Scientist: A phenylalanine at the very end of the target chain meets both helices of this 63-residue minibinder. The target is a putative low-complexity protein from Chamaesiphon, possibly just one domain of it.

The target sequence is: MKLTIIATTILLLTSFVTTAKAENMSHLRQLLSTKSCQQCDLAGAGLVTNNLAGAKLERANLAGANLSQANLAGADLRGANLAGASLNGANLTGADLRGANLAGTDLRSAYLTNANVSGIDVSAAYLDGAIGIPTSLGTADDFYKWGFANWQKNDFAGAVAHYDRSISLNPKFPGVYLARSMAKFRLQNDRGAIEDAMVAERLYFAQADREGTQVAQALIAKIKLASQPTDTNINPGNGNMVDFVTGLSSMLLKFF

The starting binder is: MSKKSKKKAKKLKKAALEYYEEWIEENEKSGGKPFTKEQKQELRKAALDVFLIFFYAVIRPMQ

Here is the predicted structure of the unmutated complex.
Amino acid sequence: MKLTIIATTILLLTSFVTTAKAENMSHLRQLLSTKSCQQCDLAGAGLVTNNLAGAKLERANLAGANLSQANLAGADLRGANLAGASLNGANLTGADLRGANLAGTDLRSAYLTNANVSGIDVSAAYLDGAIGIPTSLGTADDFYKWGFANWQKNDFAGAVAHYDRSISLNPKFPGVYLARSMAKFRLQNDRGAIEDAMVAERLYFAQADREGTQVAQALIAKIKLASQPTDTNINPGNGNMVDFVTGLSSMLLKFF
Amino acid sequence: MSKKSKKKAKKLKKAALEYYEEWIEENEKSGGKPFTKEQKQELRKAALDVFLIFFYAVIRPMQ
């Protein structure tokens, strides 16, 4: 009796796993050969770096799938289940994500420019460092935090793009203008960096934040010093000041 | 300001001042001309300014 129960249990488990694997493999082959797999079972599928541009994946089950660095540009993912999937670094430019389930989905460093996200919930997704996140998906504070994640990866253009979105949602937070100023400075956009630091200065002053005003003034002065030709930056007291400030700034980023 | 943010701010400030001290030390070890008192004051102020810019741009808005 004990051996018969164990053998029956093993056979049932083996049959179930074999059947599920066979169905998943058939759908995986269909996807890779035709780029069309609506309502397919692709749970846990390995699709790392695959070219799935324009793929038709409406209502597909992609739960726990590994789509890291996959090309899904223009893919139709309407109503797809992406719960727990990895889309880390994936290209979702112009993809249609309406009604998709993104609970626990890893979208870190994904490209979301022009993605259609009407009516989706990303509150349980990971979006750090993602590029082109539609403004409907986040608050001003969310875009600010996501912009800093780009900055930590030395993606200063991506950081500026997120800070732009944060500012469009709340134009009166001086800290976001300071952050965008620092990112623009790293992009060698000195005029834009000074402009943003001056906005931060005015906002801190209007809020009676004297220390914040002085911080913004210090940033303006440092950008102006670094923007001068090397001959005008050299004086007895300021030898390698630009190198000191640059090296210190790079080191402090590692704490985040 | 939260307790977590205060701890991170102290750690960041300490790191900025340690960077300043290491910069001075490396200059002396490499045989560079010693910094004057005024030059050391300018470098230390620059380190604190960079710390404060990070604090206002990163730590303070995150609360």

Colleague: All the structures and binding changes here come from computer predictions, and none is measured. That phenylalanine, target F256, closes a hydrophobic stretch that includes F244, L248 and L252.

Scientist: Does L12F in the binder help or hurt?

Colleague: It hurts predicted binding badly. Binder L12, in the first helix, rests against target L252, F255 and F256. Phenylalanine keeps the aromatic neighbours but loses L252, and binder K8 loses target F256. A rigid ring probably fits here less well than branched leucine.

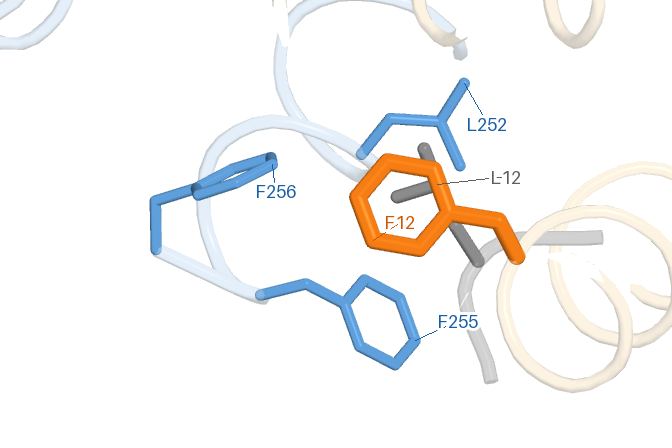
L12F beside target L252, F255 and F256, with the old side chain gray, the new one orange and target residues blue. Dashes in these pictures mark polar contacts in a single prediction; a bond that most other predictions lack is treated as absent in the text.

Scientist: Do L12P and R60P together make the starting design a weaker binder?

Colleague: Yes, a weaker one in the prediction. Binder P12 also loses target L252, and proline may distort the helix. In the binder's tail, R60 gives up a salt bridge to target D209, while P60 only grazes target Y144. Either substitution could be responsible.

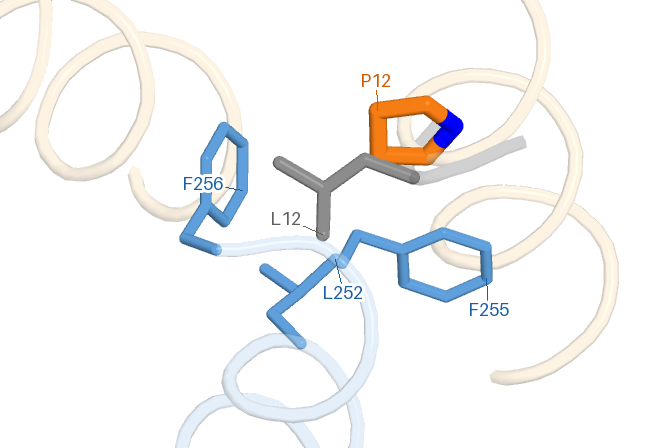
L12P beside target L252, F255 and F256.

Scientist: Is binding increased, decreased or unchanged by W23Y with V50R?

Colleague: Greatly decreased, as computed. Binder W23, in the first helix, lies against target D243 and F244, while V50, in the second, meets target K222, V245 and L248. Neither replacement is placed reliably, so there are no new contacts to interpret. Arginine may be unwelcome between a lysine and hydrophobic residues, but that is conjecture.

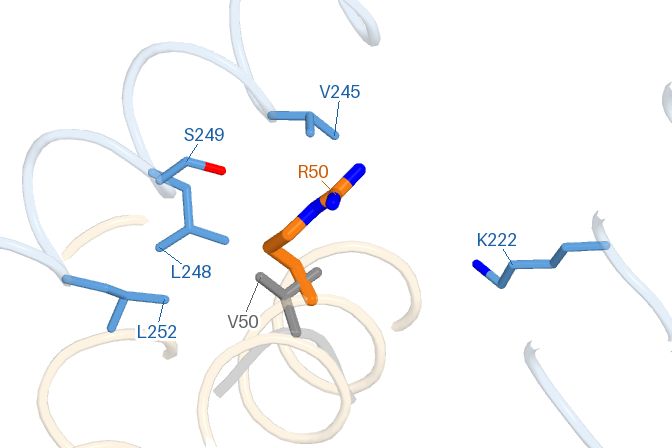
V50R among target K222, V245, L248, S249 and L252.

Scientist: Could you tell me whether G31A with D49E improves affinity?

Colleague: Yes, predicted affinity improves. Binder A31, at the end of the first helix, touches target P236, where glycine had no consistent partner. Nearby, binder W23, K33 and F35 gain contacts with the same target loop. In the second helix, the longer E49 preserves the salt bridge to target K222. Closer contact with the loop may explain the gain, though the substitutions' effects cannot be separated. Both carry forward in the best design so far.

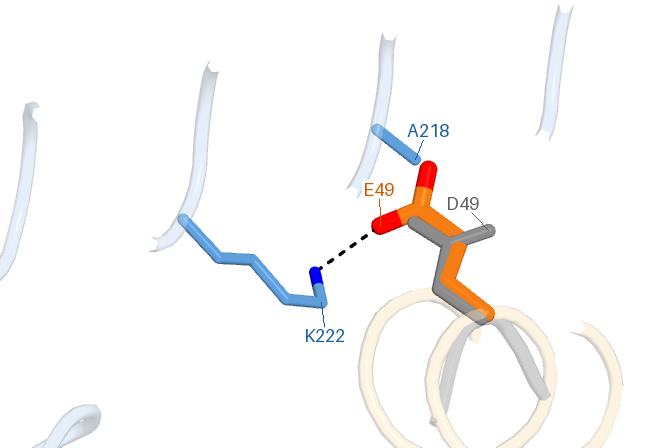
D49E beside target A218 and K222.

Scientist: Does adding F35Y compromise recognition of the target?

Colleague: No, modelled recognition is about the same. Binder F35, in the loop between the helices, leans on target I234, N235 and P236. Tyrosine instead meets target N238 and hydrogen bonds to its backbone, while binder A31 and K33 lose target P236. It looks like an even trade, and F35 stays.

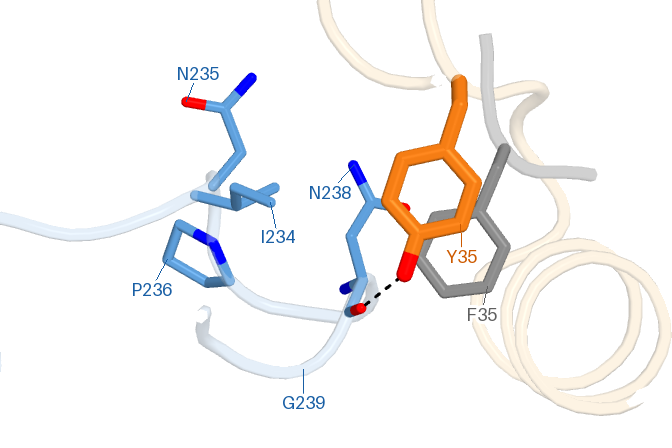
F35Y beside target I234, N235, P236, N238 and G239.

Scientist: Does S30K help or hurt?

Colleague: Neither, in the prediction. At this position late in the binder's first helix, neither serine nor lysine engages the target consistently, which probably explains the indifference. S30 stays.

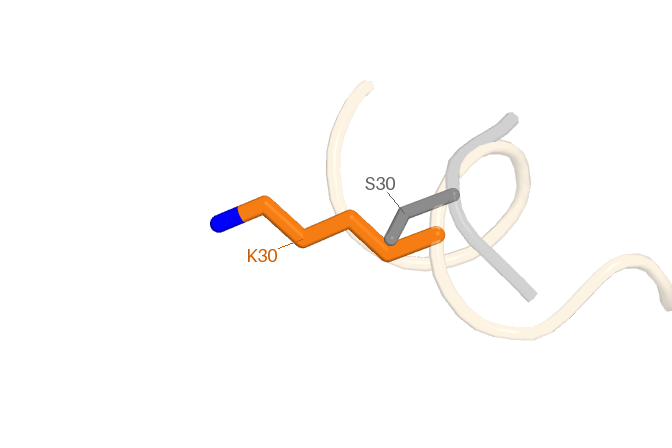
S30K, with no target residue near enough to be drawn.

Scientist: I wonder whether L43P makes this a weaker binder.

Colleague: Yes, it is predicted to be far weaker. Binder L43, in the second helix, sits against target I234, M241 and F244. Proline loses I234, and binder A31, K33 and F35 lose contacts with the target loop. It has less reach and cannot donate a backbone hydrogen bond, so both packing and helix may suffer.

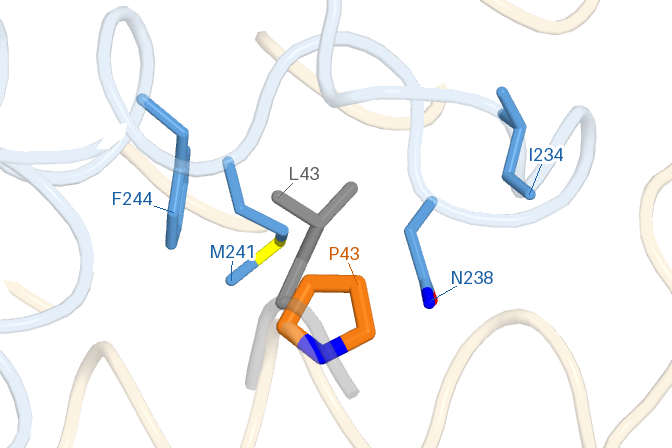
L43P among target I234, N238, M241 and F244.

Scientist: How would you classify the effect of L43T with F54I on binding?

Colleague: Predicted binding is decreased. The small, polar T43 keeps only target F244. Further along the second helix, binder F54 spans target M182, S249, L252 and L253, whereas isoleucine reaches only L252. Both replacements seem to underfill their sites, although their separate costs are unknown.

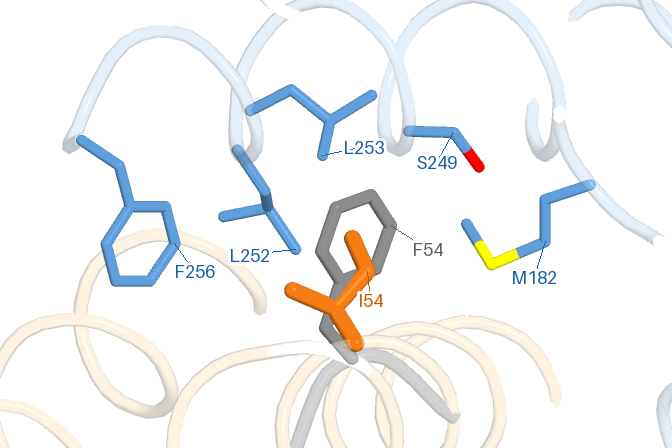
F54I among target M182, S249, L252, L253 and F256.

Scientist: Does A15K with Y20I improve affinity?

Colleague: No, computed affinity drops sharply. Both first-helix positions keep their partners: target M251 and F255 for binder position 15, and target F244 for position 20. Binder W23 loses target G239, but the contacts hardly explain so large a fall. Lysine may be awkward against that hydrophobic surface, or isoleucine a poor substitute for an aromatic ring.

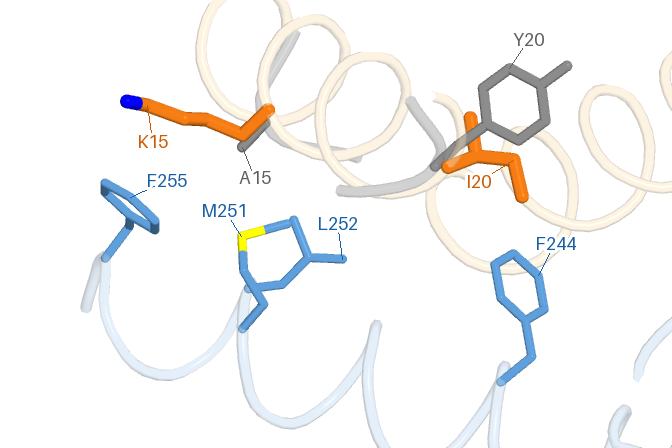
A15K and Y20I beside target F244, M251, L252 and F255.

Scientist: Do L52V and A57V compromise recognition?

Colleague: Yes, severely, according to the prediction. In the second helix, binder L52 only brushes target E211 and V215, while A57 sits against target L178 and makes a backbone hydrogen bond to target Y144. Where the valines would lie is uncertain. Valine favors helices less than either original and might crowd the alanine's site, but neither explanation is established.

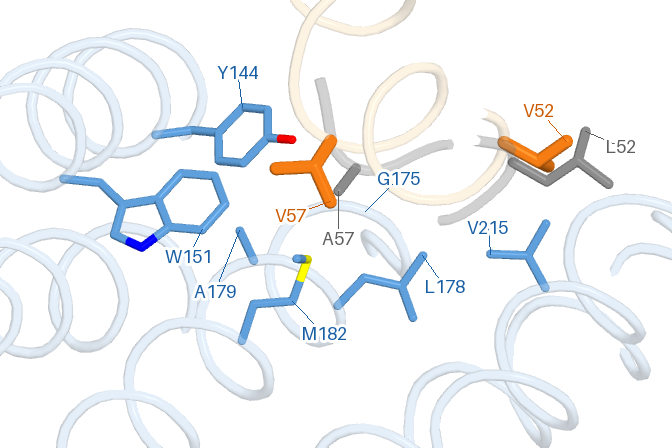
A57V and L52V with target Y144, W151, G175, L178, A179, M182 and V215.

Scientist: Does E28N with I59V help or hurt?

Colleague: It hurts modelled binding. Binder position 28, in the first helix, has no regular target partner either way, and position 59, ending the second, still touches target F256 as the smaller valine. Binder A16 gains target L248, while A31, K33 and F35 lose contacts with the target loop. The direct contacts leave the cause unclear.

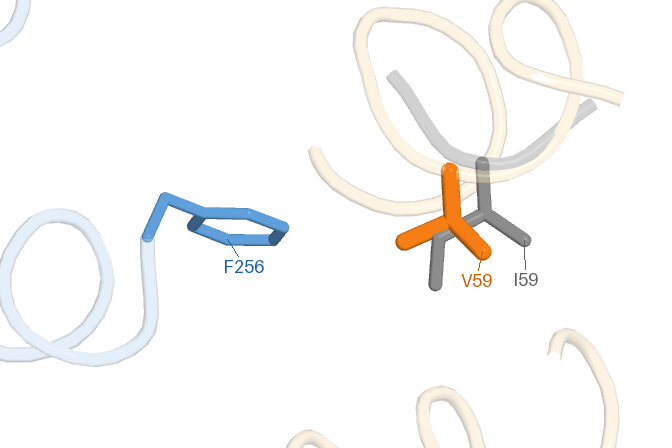
I59V beside target F256.

Scientist: Might M62L make it a weaker binder?

Colleague: Not weaker, just about equivalent, as predicted. Binder M62, in the tail, skims target K145, and leucine settles against both Y144 and K145. The closer packing brings no evident benefit, so M62 stays.

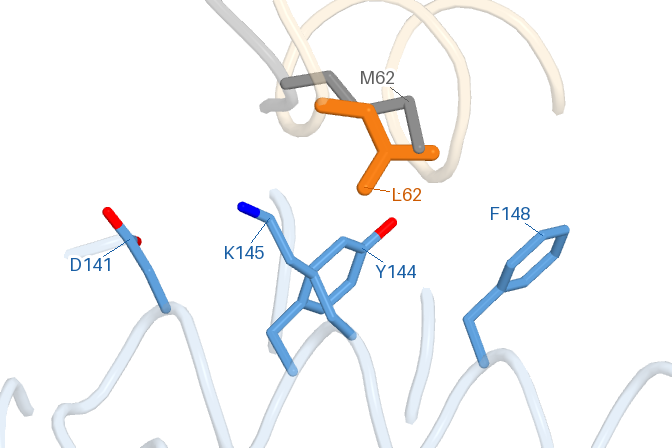
M62L beside target D141, Y144, K145 and F148.

Scientist: With L12Y and V50A, is binding increased, decreased or unchanged?

Colleague: Decreased, by a large computed margin. Binder Y12 loses target L252, just as phenylalanine and proline did. Binder A50 keeps target L248 but no longer reaches K222 or V245. The L12F result makes the ring a suspect, though shrinking the valine may also leave a gap.

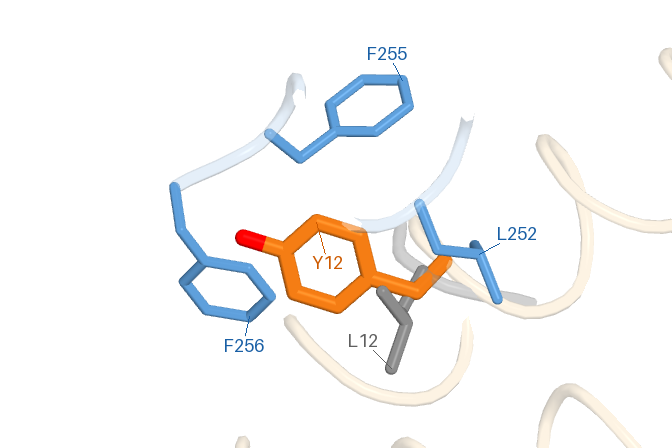
L12Y beside target L252, F255 and F256.

Scientist: Can you tell me whether F35E with Y56T improves affinity?

Colleague: No, predicted affinity falls steeply. The charged E35 loses phenylalanine's hold on the target loop. Binder Y56, in the second helix, covers target Y204, E211, G212 and V215 and hydrogen bonds to E211. Threonine picks up target L178 but loses E211 and G212. Removing either ring could account for the damage.

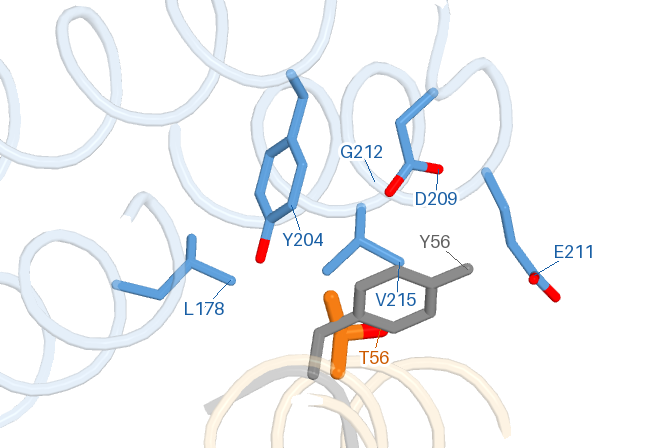
Y56T among target L178, Y204, D209, E211, G212 and V215.

Scientist: Does V58I compromise recognition?

Colleague: No, modelled recognition improves. Near the end of the second helix, binder V58 touches target F148 and F256. Isoleucine keeps both and reaches target W151, although this position loses its backbone hydrogen bond to target Y144. Binder F54 also gains target W151 and F256, and binder M62 gains target D141. The extra carbon probably fills this aromatic pocket more fully, and I58 joins the best design so far.

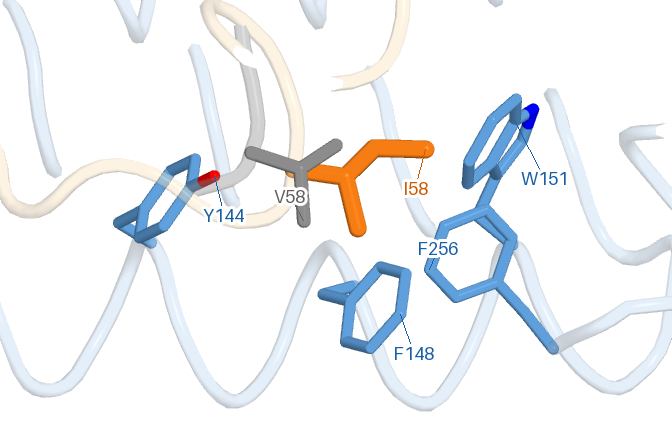
V58I among target Y144, F148, W151 and F256.

Scientist: Which design is best overall?

Colleague: The one carrying G31A, D49E and V58I, which is predicted to bind better than the start and has a confidently modelled interface.

Its sequence is: MSKKSKKKAKKLKKAALEYYEEWIEENEKSAGKPFTKEQKQELRKAALEVFLIFFYAIIRPMQ

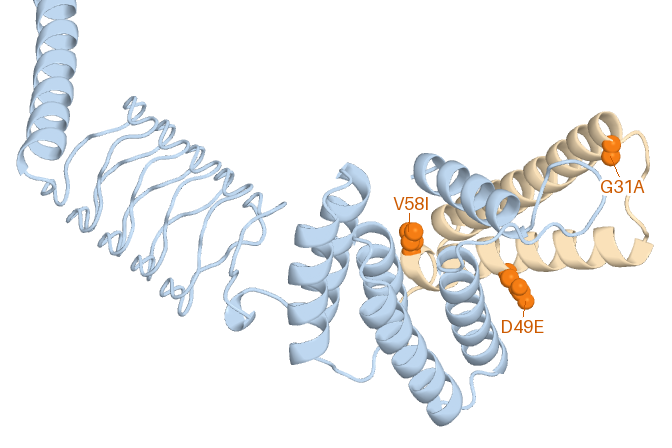
The final complex, with the target pale blue, the binder pale orange and the side chains from G31A, D49E and V58I as orange spheres.

Scientist: So what does this target want from a binder?

Colleague: The predictions favor a broad hydrophobic face with closely fitted side chains. The clearest cases are leucine at binder position 12 against target L252, leucine at 43 against target I234, M241 and F244, and isoleucine at 58 among target F148, W151 and F256.

With less certainty, since the substitutions came in pairs, they favor small residues at binder positions 15 and 57, valine at 50, and aromatics at 20, 35, 54 and 56. Binder Y19 and W23 also cover target F244. Alanine at 31 is favored together with glutamate at 49, which faces target K222, while binder R60 pairs with target D209.

The predictions tolerate F35Y, S30K and M62L without rewarding them. They argue against an aromatic ring at 12 or proline at 43 and, more tentatively, against proline at 12, charges at 15, 35 or 50, and smaller side chains at 43, 50, 54 or 56.